Student: The target is a bacterial dinitrogenase iron-molybdenum cofactor biosynthesis protein, possibly just one domain of it, and the binder is a nanobody.

Target sequence: MLIGISIRGDHLDAPVDLRLGRAQMFLLVDSDTEQFKTLDPGAGQIQHGAGIQTAQMLLKAGVKAVISGDCGPKAFQVFQAAQVPLYSVTGGTAREALAAWRRQELPVIGQPGGMGHA

Starting nanobody: QVQLQESGGGLVQAGGSLTLSCAVSGLTVSTTDMGWFRQAPGKEREFVAAIYSSGGSTYYTDSVKGRFTISRDNAKNTVFLQMNSLKPEDTAVYYCAADRISGKGFTRTEVFYGYWGQGTQVTVSS

Modelled complex:
């Protein structure tokens, strides 16, 4: 399935970016083959609503799950309405996050967490 | 609205050649990762070939490498699959597919392809 992971960098060994709405980059990875693309969310060019636009971009790309550190309330609502689960990590690389996700070790975010902009 | 329409399938003898075409509307093939997939009877759909928007590089699954060539005509917004030295195991429905999003990377799995044609039948007789 297609997994979106917020990262700082451009490959599986990049560190996870813990803020979904302000992430530098997303890794779009096939969980079965580990083939991936990067998606620049353009969040730095948007002063408000960056989290909503990022969520909409990820949904349009066809992600079935997202791995990040936290999620603003407006972005969370977009993912919840689309029935796309959010998984939480506290650090490490995208590769480590994907491995933990496969082992079912990542908690699902059940409510919005951050005080950030959406 | 994105539409992909395959043509050029048919019946051909082993050792023969066919050219498949994919007419695309609603997106620009020169800036989109484009691919061909196929599904043989009783099998899962499998990757065949891709032409990537970045630099126009190509990739082929091992079983067709050296026999098949993917190409595009940007002025006609059309993608092609030239199939030479056809074998009975090439018998399948062939699908044209387009990537959902213009990201960076070279992918060969159908999870990245959000737009699909209806398919065209290729039958290779021995």
């Amino acid at each position: 399935m297609l997994i979106g992971i917020s990262i700082r960098g451009d490959h599986l060994d990049a560190p996870v970016d813990l803020r979904l709405g302000r992430a530098q980059m997303f890794l779009l990875v096939d969980s079965d083959t580990e083939q991936f693309k990067t998606l620049d969310p353009g969040a730095g060019q948007i002063q408000h609503g960056a989290g909503i636009q990022t969520a909409q971009m990820l949904l349009k790309a066809g992600v079935k799950a997202v791995i990040s550190g936290d999620c603003g309330p407006k972005a969370f609502q977009v993912f919840q309405a689309a029935q796309v689960p959010l998984y939480s990590v506290t650090g490490g690389t995208a590769r480590e996050a994907l491995a933990a996700w496969r082992r079912q070790e990542l908690p699902v975010i059940g409510q919005p967490g951050g005080m950030g902009h959406a | 609205q994105v539409q992909l329409q395959e043509s050029g399938g048919g019946l051909v003898q082993a050792g023969g050649s066919l050219t498949l075409s994919c007419a695309v509307s609603g997106l620009t093939v020169s800036t989109t990762d484009m691919g061909w997939f196929r599904q043989a009877p009783g099998k899962e759909r499998e990757f065949v070939a891709a032409i990537y928007s970045s630099g126009g590089s190509t990739y082929y699954t091992d079983s067709v490498k050296g026999r098949f060539t993917i190409s595009r005509d940007n002025a006609k917004n059309t993608v092609f699959l030239q199939m030479n030295s056809l074998k009975p195991e090439d018998t399948a429905v062939y699908y044209c597919a387009a990537d959902r999003i213009s990201g960076k990377g070279f992918t060969r799995t159908e999870v990245f392809y959000g737009y699909w044609g209806q398919g065209t039948q290729v039958t290779v007789s021995s």

What is the site like?

Tutor: It centres on target strands carrying L2, L28 to D30 and Q35 to L39, beside a helix bearing K60 and A61. The nanobody approaches mainly through CDR3, and its numbering here is sequential, not an antibody scheme. All the structures and outcomes are computed, and none is measured.

Student: What does R108Q+V111K do?

Tutor: This mutant is a poorer predicted binder, so the starting design remains the parent, the best so far. In the parent's CDR3, the R108 backbone hydrogen-bonds to target Q35, and V111 rests against target D30. The mutant cannot be placed reliably, and neither edit can be singled out.

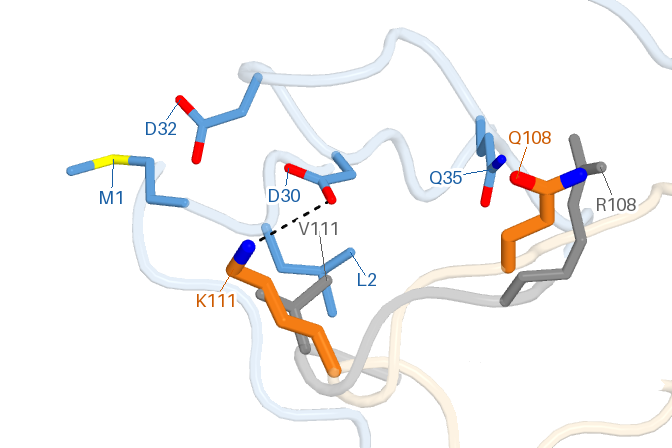
R108Q+V111K near target M1, L2, D30, D32 and Q35, with old side chains gray, new ones orange and target residues blue. Dashes in these pictures mark polar contacts in a single prediction; a bond that most other predictions lack is treated as absent in the text.

Student: How about G105S?

Tutor: It is predicted to be very damaging and is dropped. G105 in CDR3 only grazes target F36 and K37, yet serine leaves the complex without a dependable arrangement. Perhaps the loop needs a backbone shape or tight clearance that glycine allows.

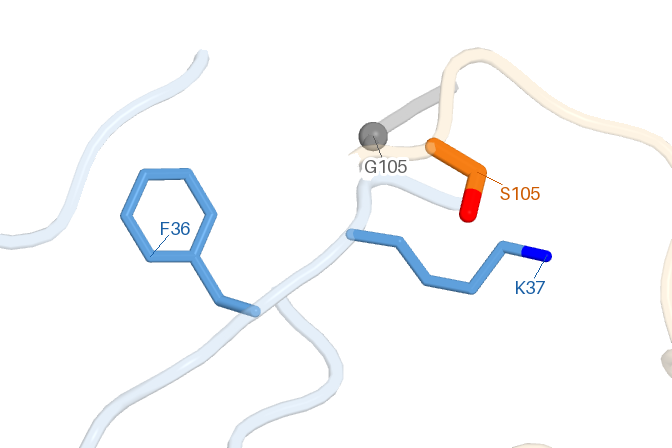
G105S beside target F36 and K37.

Student: And R108S+T109S?

Tutor: The pair is expected to enhance affinity and becomes the parent. Binder S108 keeps the backbone hydrogen bond to target Q35 and adds one from its side chain. Binder S109 still hydrogen-bonds to target D30 and now leans on it instead of target T33, while binder F112 loses its D30 contact. Small hydroxyl side chains may fit this polar patch well, though the edits share the credit.

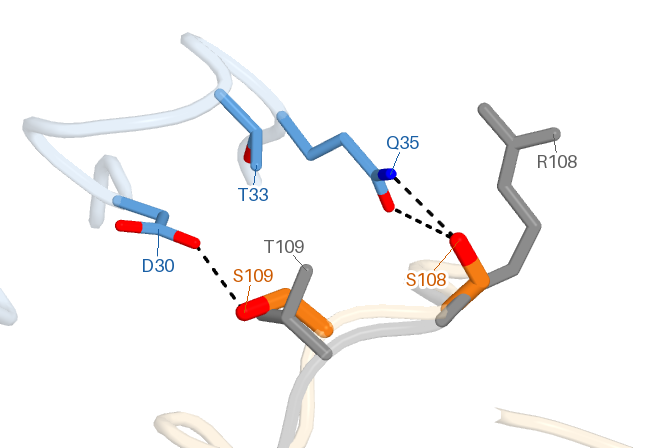
R108S+T109S with target D30, T33 and Q35.

Student: What happens with G105H+T107F?

Tutor: It is expected to be a much weaker binder, so the parent stands. There, binder G105 skims target K37, and binder T107 lies against target Q35 and F36. No trustworthy placement emerges for the mutant. The rings may crowd the strand, or losing glycine may be enough.

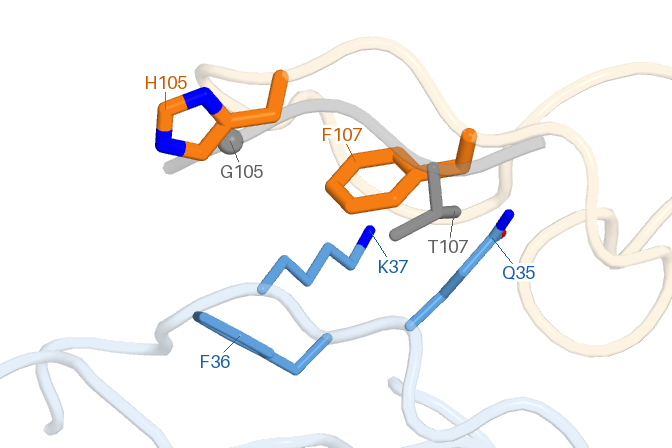
G105H+T107F beside target Q35, F36 and K37.

Student: What about D33W, in CDR1?

Tutor: It is expected to reduce affinity sharply, and the parent is unchanged. Binder D33 forms a salt bridge with target K37, which tryptophan hardly reaches. Binder T107 also gains a hydrogen bond to target Q35 and loses contact with target F36. The lost charge pair is a plausible cost in this parent.

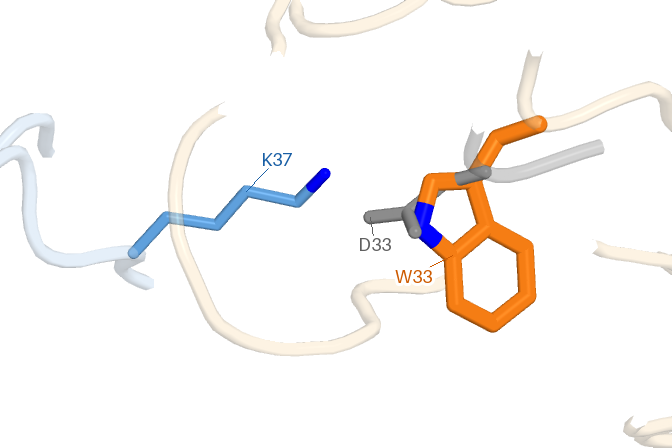
D33W next to target K37.

Student: And Y52E, in CDR2?

Tutor: This is a better predicted binder and the new parent. Neither tyrosine nor glutamate makes a lasting target contact. Binder T107 trades its packing against target F36 for a hydrogen bond to target Q35, but that also happens with D33W, so the contacts don't explain the gain.

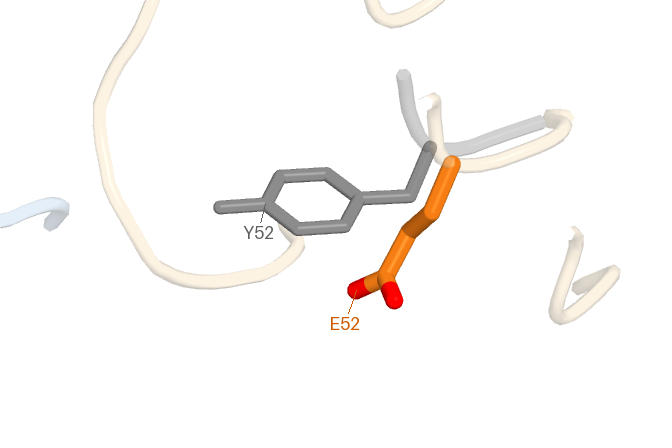
Y52E, with no target residue near enough to draw.

Student: What comes of F106Q+T107I?

Tutor: It is a far poorer predicted binder and is set aside. Binder F106 only brushes target F36, whereas Q106 makes a backbone hydrogen bond with it and lies against target Q35. Binder I107 still meets target K37 but lacks the hydroxyl that bonded to Q35. Elsewhere in CDR3, I101 and S109 gain contacts while S108 and F112 lose some. These mixed changes don't account for so large a drop.

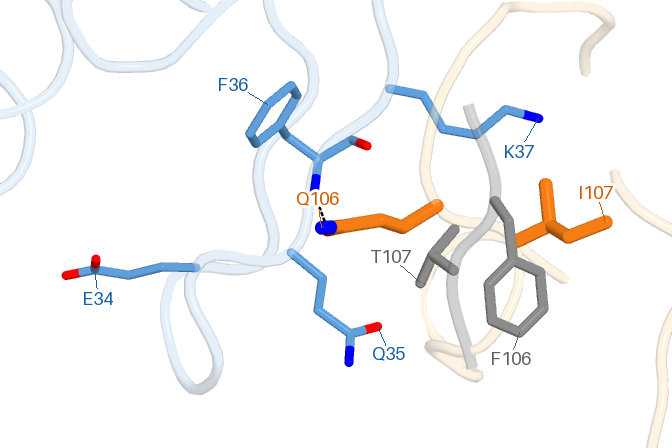
F106Q+T107I along target E34, Q35, F36 and K37.

Student: How does G105F+F112L fare?

Tutor: It is predicted to be severely damaging, and neither edit is kept. The parent's G105 sits at the edge of target K37, and its F112, also in CDR3, spreads across target L2, L28, V29 and Q35 to K37. The mutant has no convincing bound position, and either edit could be responsible.

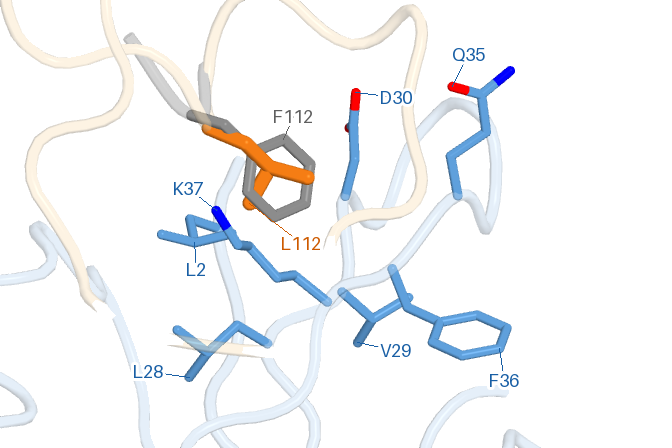
F112L among target L2, L28 to D30 and Q35 to K37.

Student: And F112L alone?

Tutor: That too is expected to be a much weaker binder, so F112 stays. Even with G105 intact, the nanobody cannot be placed with confidence. Leucine is hydrophobic, but probably cannot cover this patch as a broad, flat ring does.

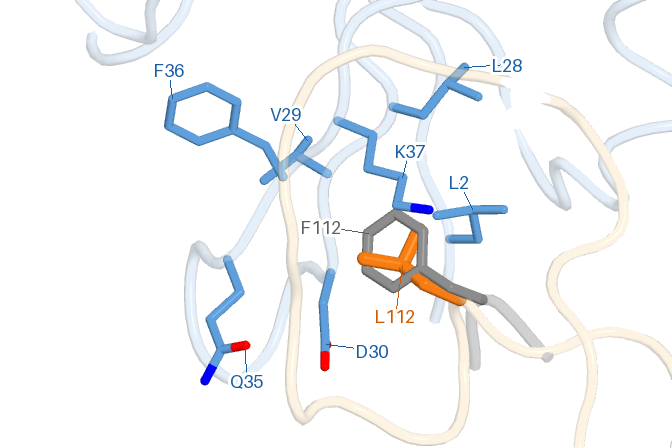
F112L facing target L2, L28 to D30 and Q35 to K37.

Student: What does T107D do?

Tutor: It is expected to reduce affinity greatly and is discarded. Binder T107 hydrogen-bonds to target Q35 and rests on target K37. Aspartate might seem a natural partner for that lysine, but no reliable complex results. Possibly the position needs threonine's branched shape, or is too enclosed for a charge.

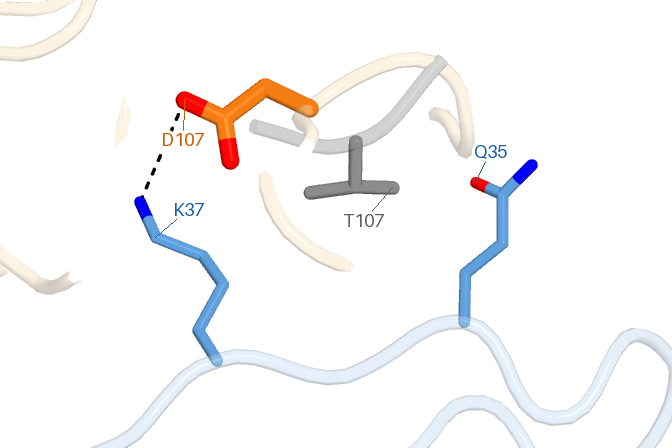
T107D near target Q35 and K37.

Student: And K104D?

Tutor: It is a much poorer predicted binder, so K104 remains. This CDR3 residue pairs backbone to backbone with target T38. Aspartate could in principle do the same, yet the mutant's placement is uncertain. The contact doesn't explain this, though reversing the charge may disturb the loop.

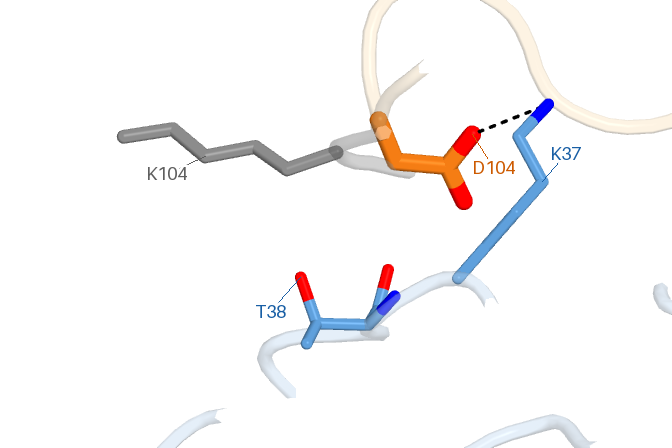
K104D beside target K37 and T38.

Student: What about D33W+T107V?

Tutor: Together they are predicted to be advantageous, and both enter the parent. Binder W33 again gives up the salt bridge to target K37. Binder V107 loses the hydrogen bond to target Q35 but nestles along Q35, F36 and K37. The binder's S109 gains a backbone hydrogen bond to Q35, and its F112 regains target D30.

Valine is shaped like threonine but nonpolar, which may suit the strand. Since D33W alone does badly, it is tempting to credit valine, but Y52E is now present too, and no mutant isolates T107V.

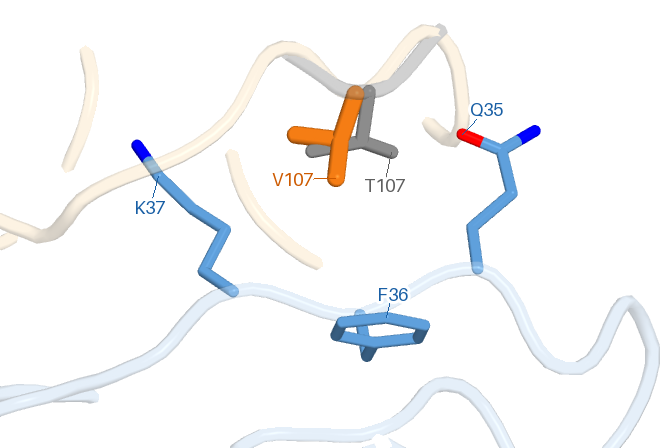
T107V against target Q35, F36 and K37.

Student: How does D99E turn out?

Tutor: It is expected to be a stronger binder and takes over as parent. E99 in CDR3 keeps the salt bridge to target K37 and also packs against it, probably helped by its extra methylene. The binder's G105 backbone now hydrogen-bonds to K37 and its I101 reaches target K60, while its R100 no longer rests on target A61.

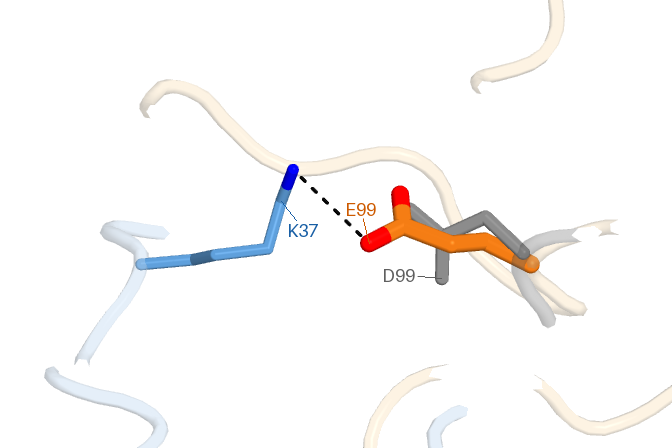
D99E next to target K37.

Student: What about S108Y?

Tutor: It is expected to reduce affinity, so serine stays. Tyrosine retains the backbone hydrogen bond to target Q35 but replaces the side-chain bond with packing. That suggests the short polar contact is worth more here than added surface.

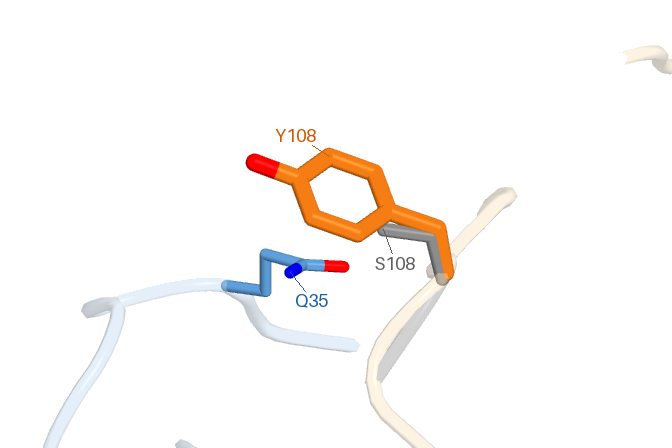
S108Y beside target Q35.

Student: And S109H?

Tutor: This mutant is a poorer predicted binder and is not kept. Binder S109 hydrogen-bonds to target D30 and, through its backbone, to target Q35. Histidine makes only glancing contact with these and target T33, and binder F112 slips off target L28 and V29. The larger side chain may push this stretch away from the target.

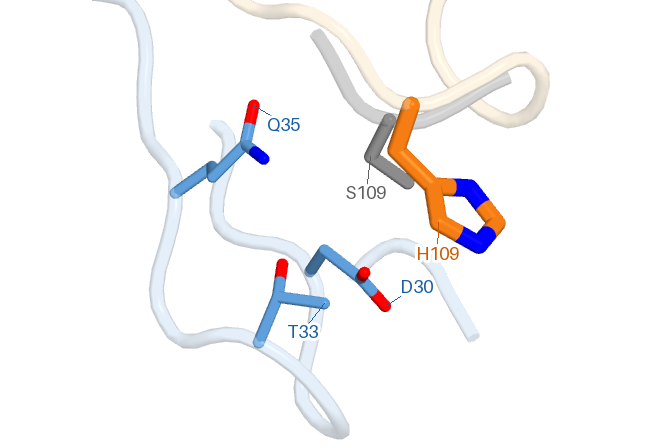
S109H with target D30, T33 and Q35.

Student: What happens with G103L+F112L?

Tutor: It is predicted to be highly damaging, and the parent holds. In CDR3, G103 hardly meets the target, while L103 contacts target L28, K37 and L39 and adds a backbone hydrogen bond to K37. But binder L112 retains only target L2 and K37, and binder E99 stops packing against K37. Given the result for F112L alone, the new contacts probably cannot make up for the missing ring.

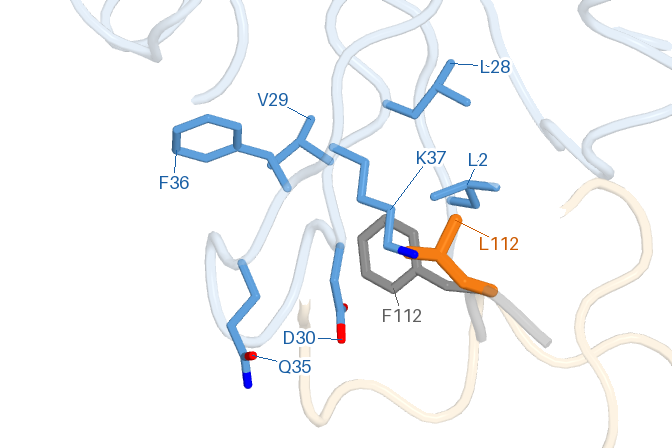
F112L near target L2, L28 to D30 and Q35 to K37.

Student: And S109L+F112Y?

Tutor: It is expected to be a far weaker binder and is rejected. There is no credible bound structure to inspect. Leucine cannot make serine's side-chain hydrogen bond to target D30, and tyrosine would bring a hydroxyl toward the nonpolar patch at target L2, L28 and V29. Either could matter.

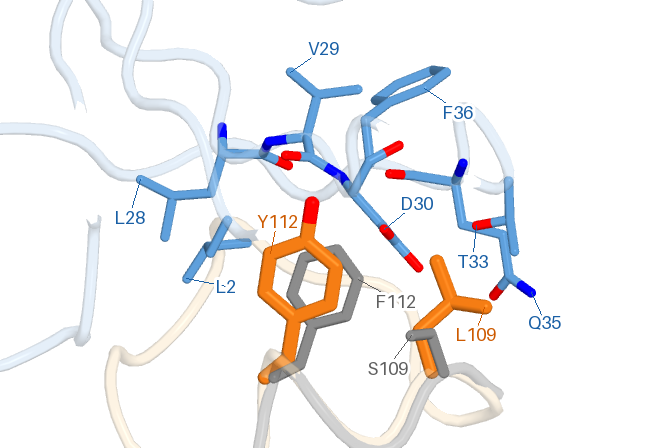
S109L+F112Y laid onto the parent's pose, with target L2, L28 to D30, T33, Q35 and F36.

Student: Which design is best overall?

Tutor: The one carrying D33W+Y52E+D99E+T107V+R108S+T109S. It is a far better predicted binder than the start, with a confidently modelled interface.

Final sequence: QVQLQESGGGLVQAGGSLTLSCAVSGLTVSTTWMGWFRQAPGKEREFVAAIESSGGSTYYTDSVKGRFTISRDNAKNTVFLQMNSLKPEDTAVYYCAAERISGKGFVSSEVFYGYWGQGTQVTVSS

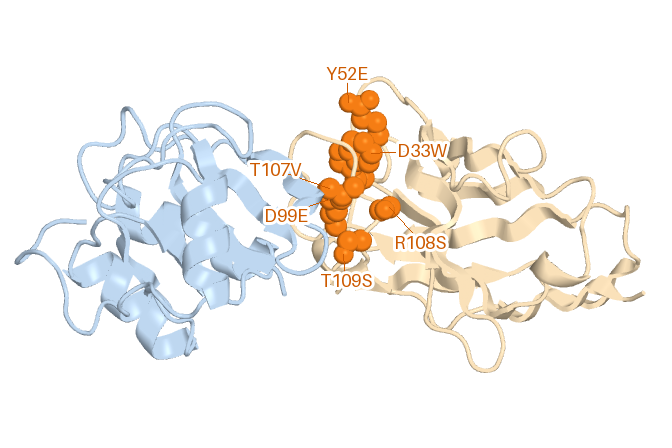
The whole final complex, with the target pale blue, the binder pale orange and side chains that differ from the start as orange spheres.

Student: So what does this target want from a binder?

Tutor: The predictions favor a CDR3 lying along the target strand from Q35 to T38, held by backbone hydrogen bonds from binder K104, G105, S108 and S109. For side chains, they favor phenylalanine at 112 over target L2, L28 and V29, glutamate at 99 against target K37, and small hydroxyl groups at 108 and 109 for target Q35 and D30. Binder I101 adds nonpolar contact with target L39, K60 and A61, though no mutant tests it. Valine at 107 is favored together with W33, and E52 helps for reasons the contacts don't reveal.

They argue against replacing binder G105, leucine at 112, bulky side chains at 108 or 109, and aspartate at 104 or 107, even with the target's K37 close by.